# Shaping a minibinder against an Aha1-like domain from Trichococcus

The binder covers a mixed surface of helices, strands and loops, where aromatic side chains lie among charged and polar ones. This surface belongs to the Activator of Hsp90 ATPase homologue 1/2-like C-terminal domain-containing protein from Trichococcus. All structures and rankings here come from computational prediction, and no affinity has been measured.

Target sequence: MYATIKKQNGPTIAEFNRTVPYPIESVWRMLTVNEQLQKWFPQLEIEQLRPEGKIRFDFGNGSYEEMTILKVSEPSSFTFTWDTNIMRFELSGTADGQADLKLSEDIVEVTPHTPRDIAGWHACLENIIAILDGYPVRPGPAENWDELYQYYENEFEILAEE

Starting minibinder, 74 residues: MLTPEKKNAFRRMMIKVAKLGYYPPNYNEAIAEVASIIEESDSLEEVEEKIDELDDDVKEAAFWIWDELREDVN

Backbone model:
């Protein structure tokens, strides 16, 4: 399921929605426990899971980039910076013991890299679900990458015309 | 010329490219190699030369990453 992309008063927002047949706590651990997080995003490490805590992106060569955690409400909300943008994970439990997962990005400025960034988050969500389903981690969305990228590139072109 | 400002811009863009998880093989190793090569090089031509010297099993992924990063700089 593709993200919806809307312009508001302020940033452009991309929003993904998924319902998964897993408890909210299992999804929360996938997002916030480093051993689990690194299965779908190997370069990331949460140093402190709290407001003003840090997430590091490890390039693998002794250098890193740093993101700041803005909000944590365990087990339902996790917000952090992403370059100039803001990422927000939001979880809620359903009556059937499933989880609703929302991933949003507040996009300050749409650039040529924006469709790649959004397609990448789409692929990350597919990987998270695959891992929860018990499949081995495969790097990337290789089979459908061109389709994801082309879809979001077209969506941002349409938005720019409005 | 590969100024410190451009090197920093490439590093920020690598965060966005890294989650693509694209194959060919050794994508994560390629990220580390490209990051080091960018830091060590003085020109775009030098980056490409150093990527071309990488082992074949990393080189394809490294060029793919570099092509993605370059799209905004040109």
């Amino acid at each position: 399921m593709y993200a919806t992309i809307k312009k508001q008063n302020g940033p452009t927002i991309a929003e993904f929605n998924r319902t998964v047949p897993y408890p909210i706590e299992s999804v929360w651990r996938m997002l916030t426990v480093n051993e689990q997080l690194q299965k779908w995003f190997p370069q990331l490490e949460i140093e402190q899971l709290r407001p003003e805590g840090k997430i590091r992106f490890d390039f693998g060569n002794g250098s890193y980039e740093e993101m700041t955690i803005l909000k944590v409400s365990e087990p339902s909300s996790f917000t952090f910076t992403w370059d100039t943008n803001i990422m927000r994970f939001e979880l809620s439990g359903t009556a059937d013991g499933q989880a609703d997962l929302k991933l949003s990005e507040d996009i300050v400025e749409v650039t040529p890299h924006t469709p790649r960034d959004i397609a990448g988050w789409h692929a990350c969500l597919e990987n998270i679900i695959a891992i929860l389903d018990g499949y081995p981690v495969r790097p990337g969305p290789a089979e459908n990458w061109d389709e994801l990228y082309q879809y979001y590139e077209n969506e941002f072109e349409i938005l720019a015309e409005e | 010329m590969l100024t410190p400002e451009k090197k920093n811009a490439f590093r920020r863009m690598m965060i966005k490219v890294a989650k693509l998880g694209y194959y060919p093989p050794n994508y994560n190793e390629a990220i580390a190699e490209v990051a080091s090569i960018i830091e060590e090089s003085d020109s775009l031509e030098e980056v490409e030369e150093k990527i071309d010297e990488l082992d074949d099993d990393v080189k394809e992924a490294a060029f793919w990453i570099w092509d993605e990063l370059r799209e905004d700089v040109n």

The binder's helix 1 runs across target Phe57, Phe59 and Trp82 toward Asp117. Helix 2 meets the target loop around Gly60, and helix 4 lies beside target His113 and Arg116. Each design makes substitutions in the incumbent, the best binder so far, and is compared with it.

## Design 1: Met14 to Asn

Changing Met14 to Asn in helix 1 ranks far lower, with no reliable binding pose predicted. The methionine rests against target Phe59. Asparagine is shorter and polar, and probably makes a poor cover for an aromatic ring. The starting binder remains the incumbent.

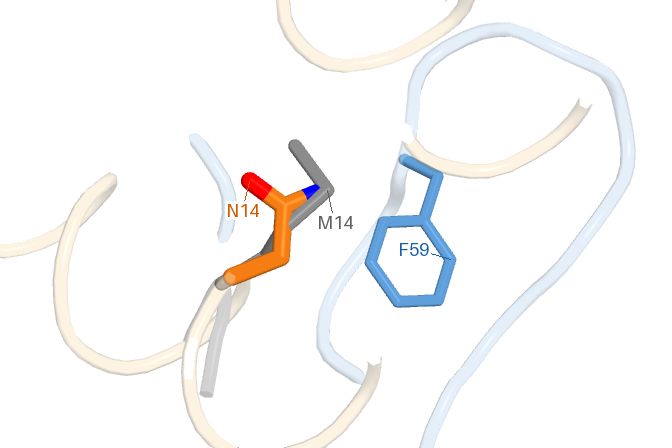
Met14 to Asn beside target Phe59, with the old side chain gray, the new one orange and target residues blue. Each close-up shows one of several predicted models, with close polar atoms joined by dashes; some don't hold up in repeat predictions, and the text doesn't count them.

## Design 2: Met14 to Trp, Lys19 to Tyr, Ala32 to Asn

Together, Met14 to Trp, Lys19 to Tyr and Ala32 to Asn rank far lower and are discarded. The model finds no convincing placement. In the incumbent, Lys19 of helix 1 lies among target Phe41, Trp82 and Trp121 and pairs with Asp117, while Ala32 of helix 2 meets target Gly60. All three replacements add bulk at contact positions, so crowding is plausible, but none can be singled out.

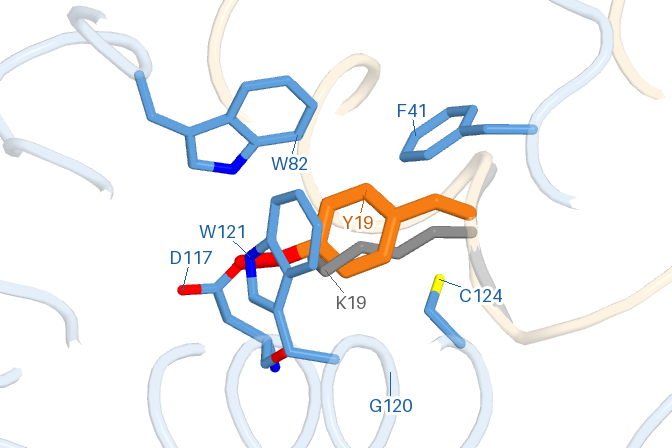
Lys19 to Tyr among target Phe41, Trp82, Asp117 and Trp121.

## Design 3: Ile15 to Pro

With Ile15 to Pro in helix 1, the design ranks higher and becomes the incumbent. Proline keeps the isoleucine's target partners, Phe57, Glu65 and Trp82. Binder Met14 now also reaches target Phe57, although Arg11 loses its salt bridge to target Glu65. Proline usually disturbs a helix. Here it may adjust the local fit, but the contacts do not settle the cause.

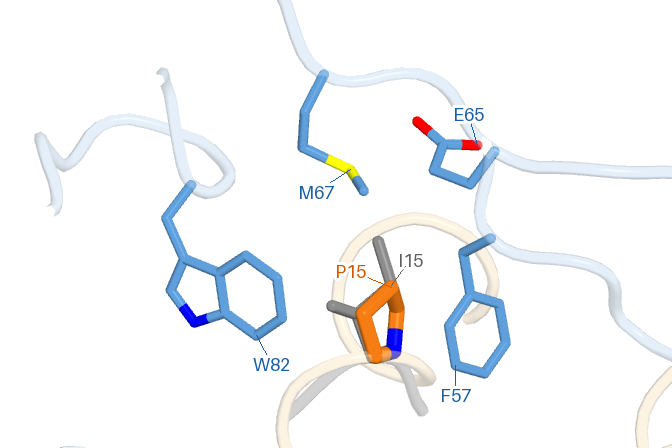
Ile15 to Pro near target Phe57, Glu65 and Trp82.

## Design 4: Ile31 to Phe

Ile31 to Phe, in helix 2, ranks lower and is dropped. Isoleucine touches target Phe59. The larger ring reaches Phe57 as well, but binder Met14 loses that same partner. The two binder side chains appear to compete for limited room.

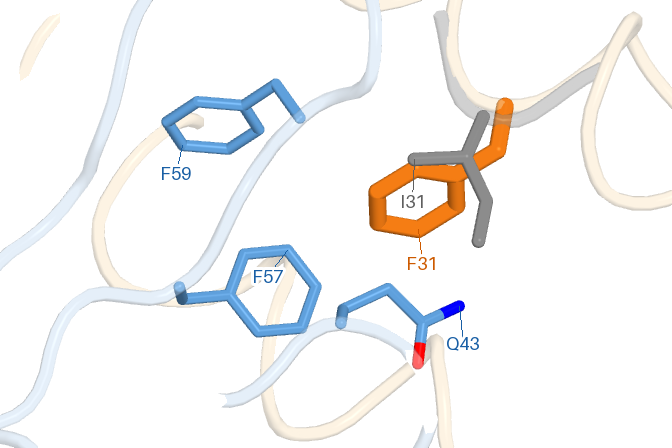
Ile31 to Phe beside target Gln43, Phe57 and Phe59.

## Design 5: Leu20 to Gln

The ranking is essentially unchanged by Leu20 to Gln in helix 1, and the incumbent stays. Both side chains lie against target Trp145. In this setting, glutamine's methylene groups may be enough to stand in for leucine.

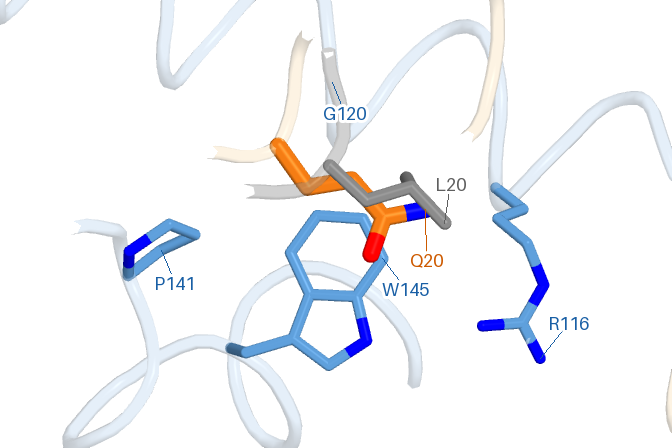
Leu20 to Gln near target Arg116 and Trp145.

## Design 6: Arg12 to Tyr, Lys16 to Arg, Tyr23 to Trp

Combining Arg12 to Tyr and Lys16 to Arg in helix 1 with Tyr23 to Trp in the following loop ranks lower, so none is kept. Both original helix residues form salt bridges with target Asp83. Tyr12 instead touches target Glu65, and Arg16 pairs with target Asp117, while Trp23 keeps the tyrosine's partners. Leaving Asp83 without these positive charges may account for the decline.

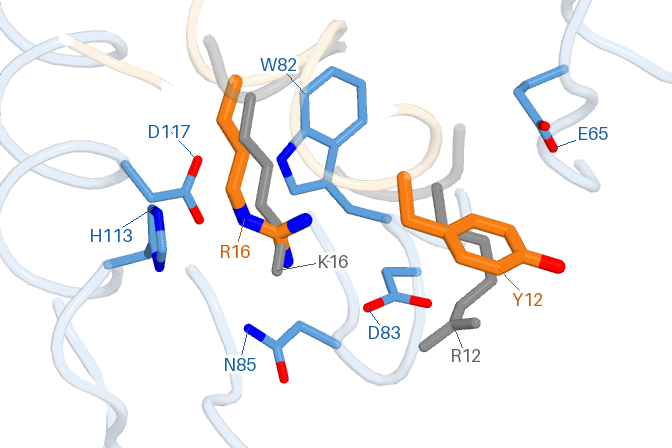
Lys16 to Arg and Arg12 to Tyr around target Glu65, Asp83 and Asp117.

## Design 7: Arg12 to Met, Val17 to Ala, Asp72 to Asn

A design carrying Arg12 to Met, Val17 to Ala and Asp72 to Asn ranks far lower and is set aside. In helix 1, Met12 trades the salt bridge with target Asp83 for contact with Glu65, and Ala17 loses valine's faint touch on target His113. In helix 4, Asn72 still meets His113 but lacks aspartate's hydrogen bond to its backbone. These losses may add up, though their shares are unknown.

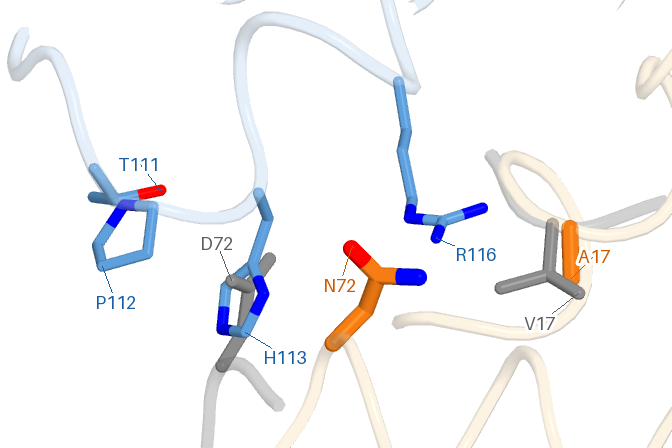
Asp72 to Asn and Val17 to Ala near target His113 and Arg116.

## Design 8: Asp72 to Arg

Reversing a charge in helix 4, Asp72 to Arg ranks higher and gives a new incumbent. Arginine gives up the hydrogen bond to target His113 but still lies against that residue, and it forms a salt bridge with target Asp117, which binder Lys19 relinquishes. The backbone of binder Glu71 now bonds to His113. This arrangement apparently outweighs the nearby positive charge of target Arg116.

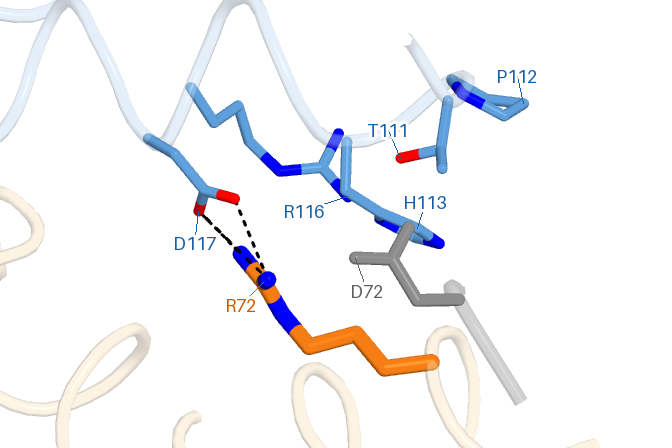
Arg replacing Asp72 near target His113, Arg116 and Asp117.

## Design 9: Ala32 to Leu

Ala32 to Leu in helix 2 ranks far lower, leaving the incumbent in place. No dependable pose emerges. Alanine sits against target Gly60, where the binder approaches the loop backbone itself. There is probably no room for anything much larger than a methyl group, which also fits design 2.

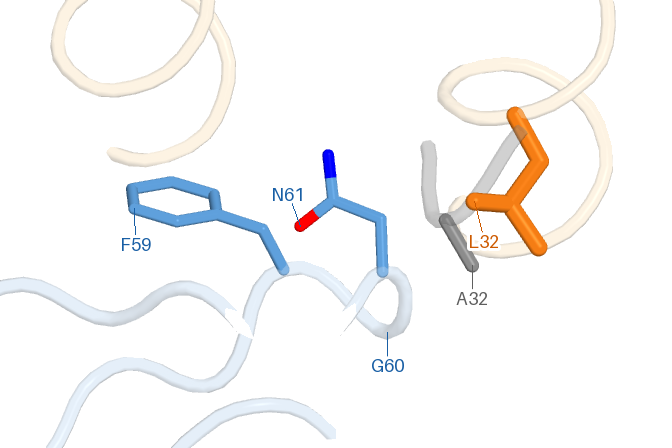
Ala32 to Leu facing target Phe59, Gly60 and Asn61.

## Design 10: Arg72 to Leu

After Arg72 to Leu in helix 4, the design ranks lower, and arginine is retained. Leucine preserves contact with target His113 but cannot pair with Asp117, and the hydrogen bond from binder Glu71 disappears. Binder Lys19 resumes its salt bridge with Asp117, apparently without making up the difference. Arginine thus seems to supply more than a nonpolar surface.

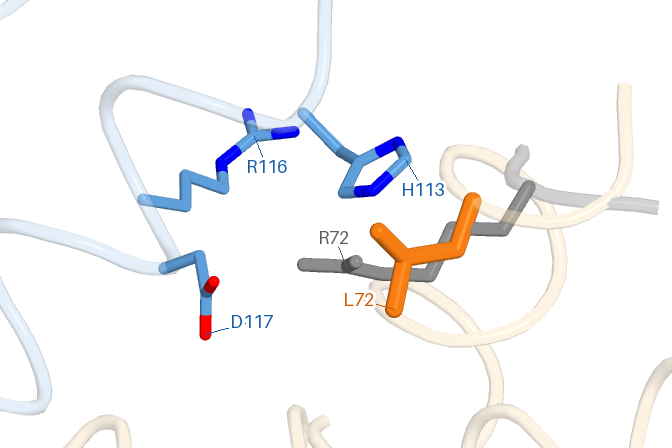
Arg72 to Leu beside target His113, Arg116 and Asp117.

## Design 11: Met14 to Arg

Met14 to Arg in helix 1 ranks far lower and is rejected. The prediction cannot place this binder with confidence. The incumbent's methionine covers target Phe57 and Phe59. Since both short, polar asparagine and long, charged arginine fare badly, the site seems to need nonpolar character more than reach.

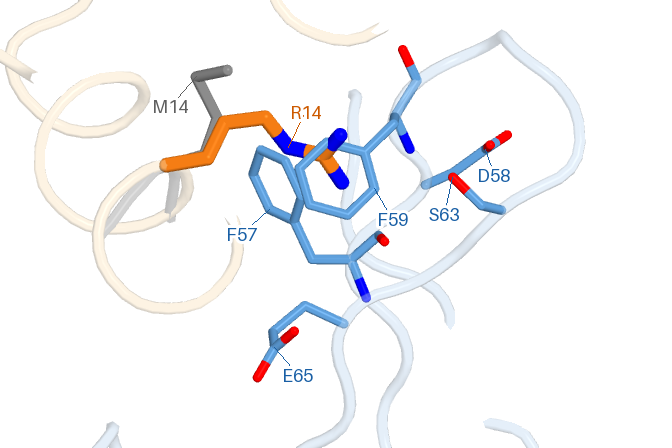
Met14 to Arg, with the variant laid onto the earlier pose, near target Phe57 and Phe59.

## Design 12: Met14 to Ile, Tyr22 to Leu, Pro24 to Met

Met14 to Ile in helix 1, with Tyr22 to Leu and Pro24 to Met in the next loop, ranks higher, and all three carry forward. Isoleucine maintains nonpolar cover of target Phe57 and Phe59. Leu22 only grazes target Pro139, where tyrosine rested, and position 24 has no lasting contact before or after. Nearby, binder Tyr23 gains target Ala142 and Trp145, while the Leu20 backbone bonds to target Tyr149. A resettled loop may be responsible, but no substitution is isolated.

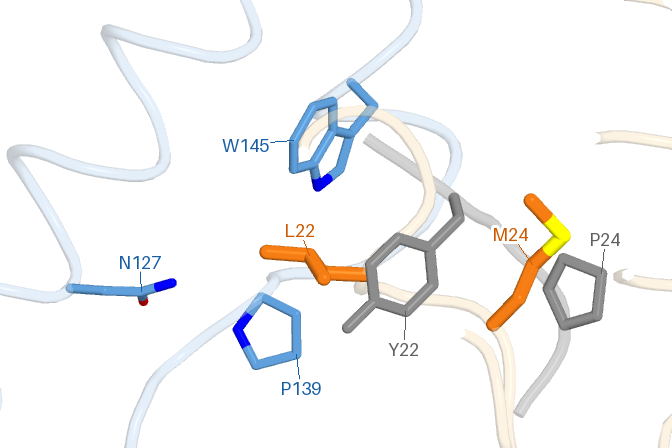
Tyr22 to Leu and Pro24 to Met, with the old binder laid onto the new pose, near target Asn127, Pro139 and Trp145.

## Design 13: Lys19 to Gln

The incumbent holds against Lys19 to Gln in helix 1, which ranks lower. Glutamine keeps the hydrogen bond to the backbone of target Asp117 and adds one to Trp82, but it loses contact with target Gly120 and Cys124. Lysine has no salt bridge in this incumbent, so its advantage may lie in how its long chain fills the pocket.

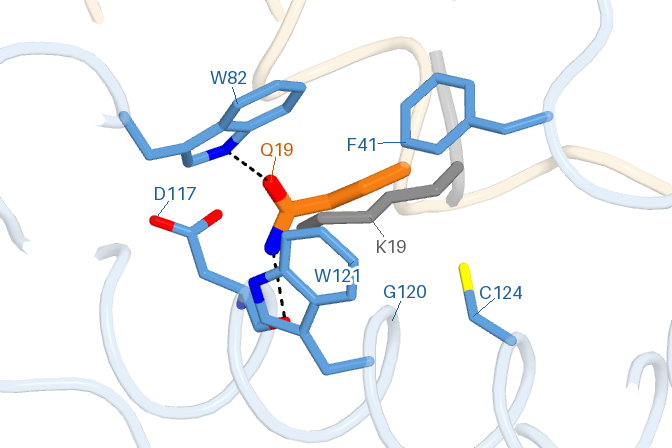
Lys19 to Gln among target Trp82, Gly120, Trp121 and Cys124.

## Design 14: Arg11 to His

Arg11 to His in helix 1 ranks far lower and goes no further. Both residues touch target Phe59, so the local contacts do not explain the size of the fall. Elsewhere, binder Lys16 loses target Asp117 and Leu20 loses target Tyr149. Arginine's length and charge may help seat the whole helix.

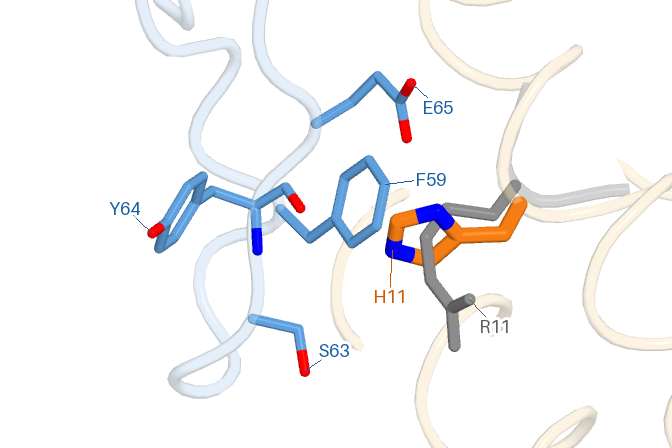
Arg11 to His near target Phe59, Ser63, Tyr64 and Glu65.

## Design 15: Arg11 to Leu, Ile14 to Val, Arg72 to Glu

The trio of Arg11 to Leu, Ile14 to Val and Arg72 to Glu ranks far lower and is not adopted. The modelled binder shifts, and neither Leu11 nor Val14 in helix 1 holds steadily to the target, whereas their predecessors both touch Phe59. In helix 4, Glu72 pairs with target Arg116 instead of Asp117. That new salt bridge accompanies a poorer overall fit, for which any of the substitutions could be responsible.

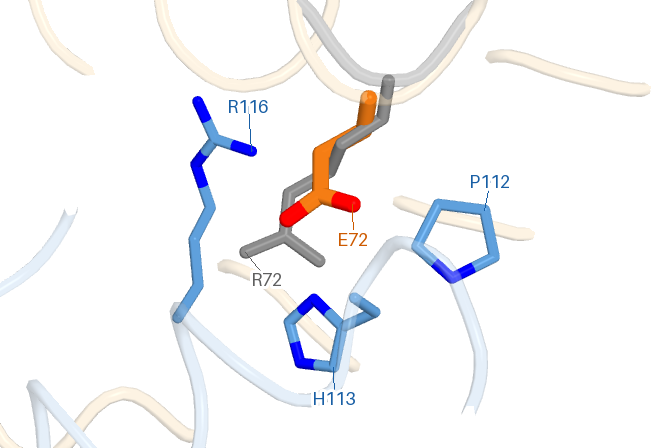
Arg72 to Glu, with the old binder laid onto the new pose, near target His113 and Arg116.

## Design 16: Leu20 to Gln

On the present incumbent, Leu20 to Gln in helix 1 ranks lower, so leucine stays. Glutamine still touches target Arg116 but lacks the backbone hydrogen bond to Tyr149. It also contacts target Trp145, which binder Tyr23 loses. The same substitution makes little difference in design 5, suggesting that its cost depends on the neighbouring loop.

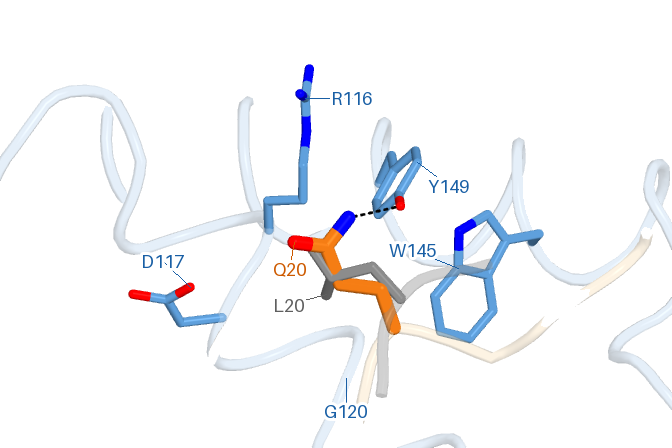
Leu20 to Gln among target Arg116, Trp145 and Tyr149.

## Design 17: Arg12 to Ile, Tyr23 to Gly

Pairing Arg12 to Ile in helix 1 with Tyr23 to Gly in the loop ranks higher and replaces the incumbent. Ile12 surrenders the salt bridge to target Asp83, and Gly23 gives up tyrosine's contacts with target Ala142 and Trp145. In exchange, binder Lys19 and Leu22 reach target Phe41, and Leu22 forms a backbone hydrogen bond with target Gly140. Glycine's flexibility may let the loop settle, although the two substitutions cannot be separated.

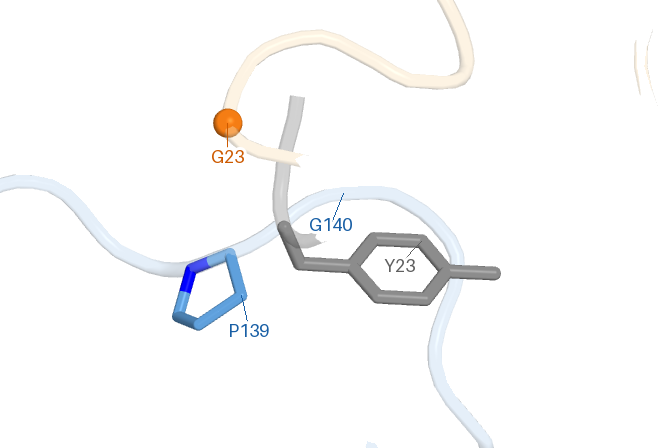
Tyr23 to Gly, with the old binder laid onto the new pose, beside target Pro139 and Gly140.

## The resulting binder

Design 17 is the best overall. It ranks far higher than the start and has a confidently predicted interface. It carries Ile12, Ile14, Pro15, Leu22, Gly23, Met24 and Arg72.

Final sequence: MLTPEKKNAFRIMIPKVAKLGLGMPNYNEAIAEVASIIEESDSLEEVEEKIDELDDDVKEAAFWIWDELRERVN

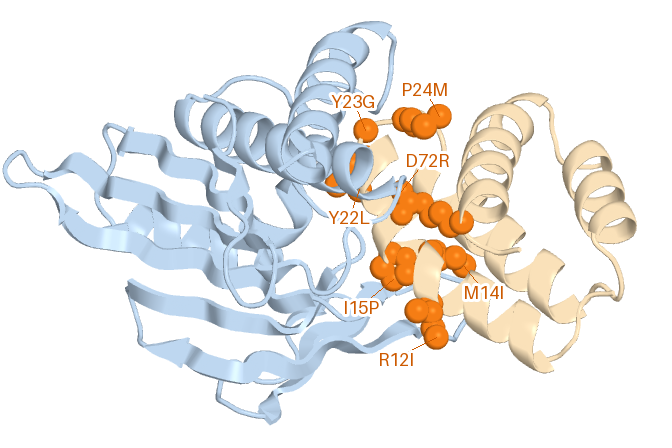
The whole final complex, with the target pale blue, the binder pale orange and side chains that differ from the start as orange spheres.

## What this target wants from a binder

The predictions favor nonpolar cover for target Phe57 and Phe59, with Met or Ile at binder position 14, Pro at 15 and Ile at 31. Polar or charged residues at 14 and Phe at 31 are best avoided. Binder position 32 should stay small where it meets target Gly60.

Long, positively charged side chains are favored around this patch. In the final model, binder Arg11 lies on target Phe59 and pairs with Glu65, Lys16 pairs with target Asp83 and Asp117, and Arg72 spans target His113 and Asp117. Binder Lys19 fills the pocket lined by target Phe41, Trp82 and Trp121. His at 11, Gln at 19 and Leu at 72 each rank lower on their own, whereas the salt bridge from position 12 can be given up.

Finally, the predictions favor keeping Leu20 and letting the following loop, with Leu22 and Gly23, meet target Phe41 and the backbone of Gly140. Extra bulk or a new salt bridge should be judged by what it does to its neighbours as well as by the contact it adds.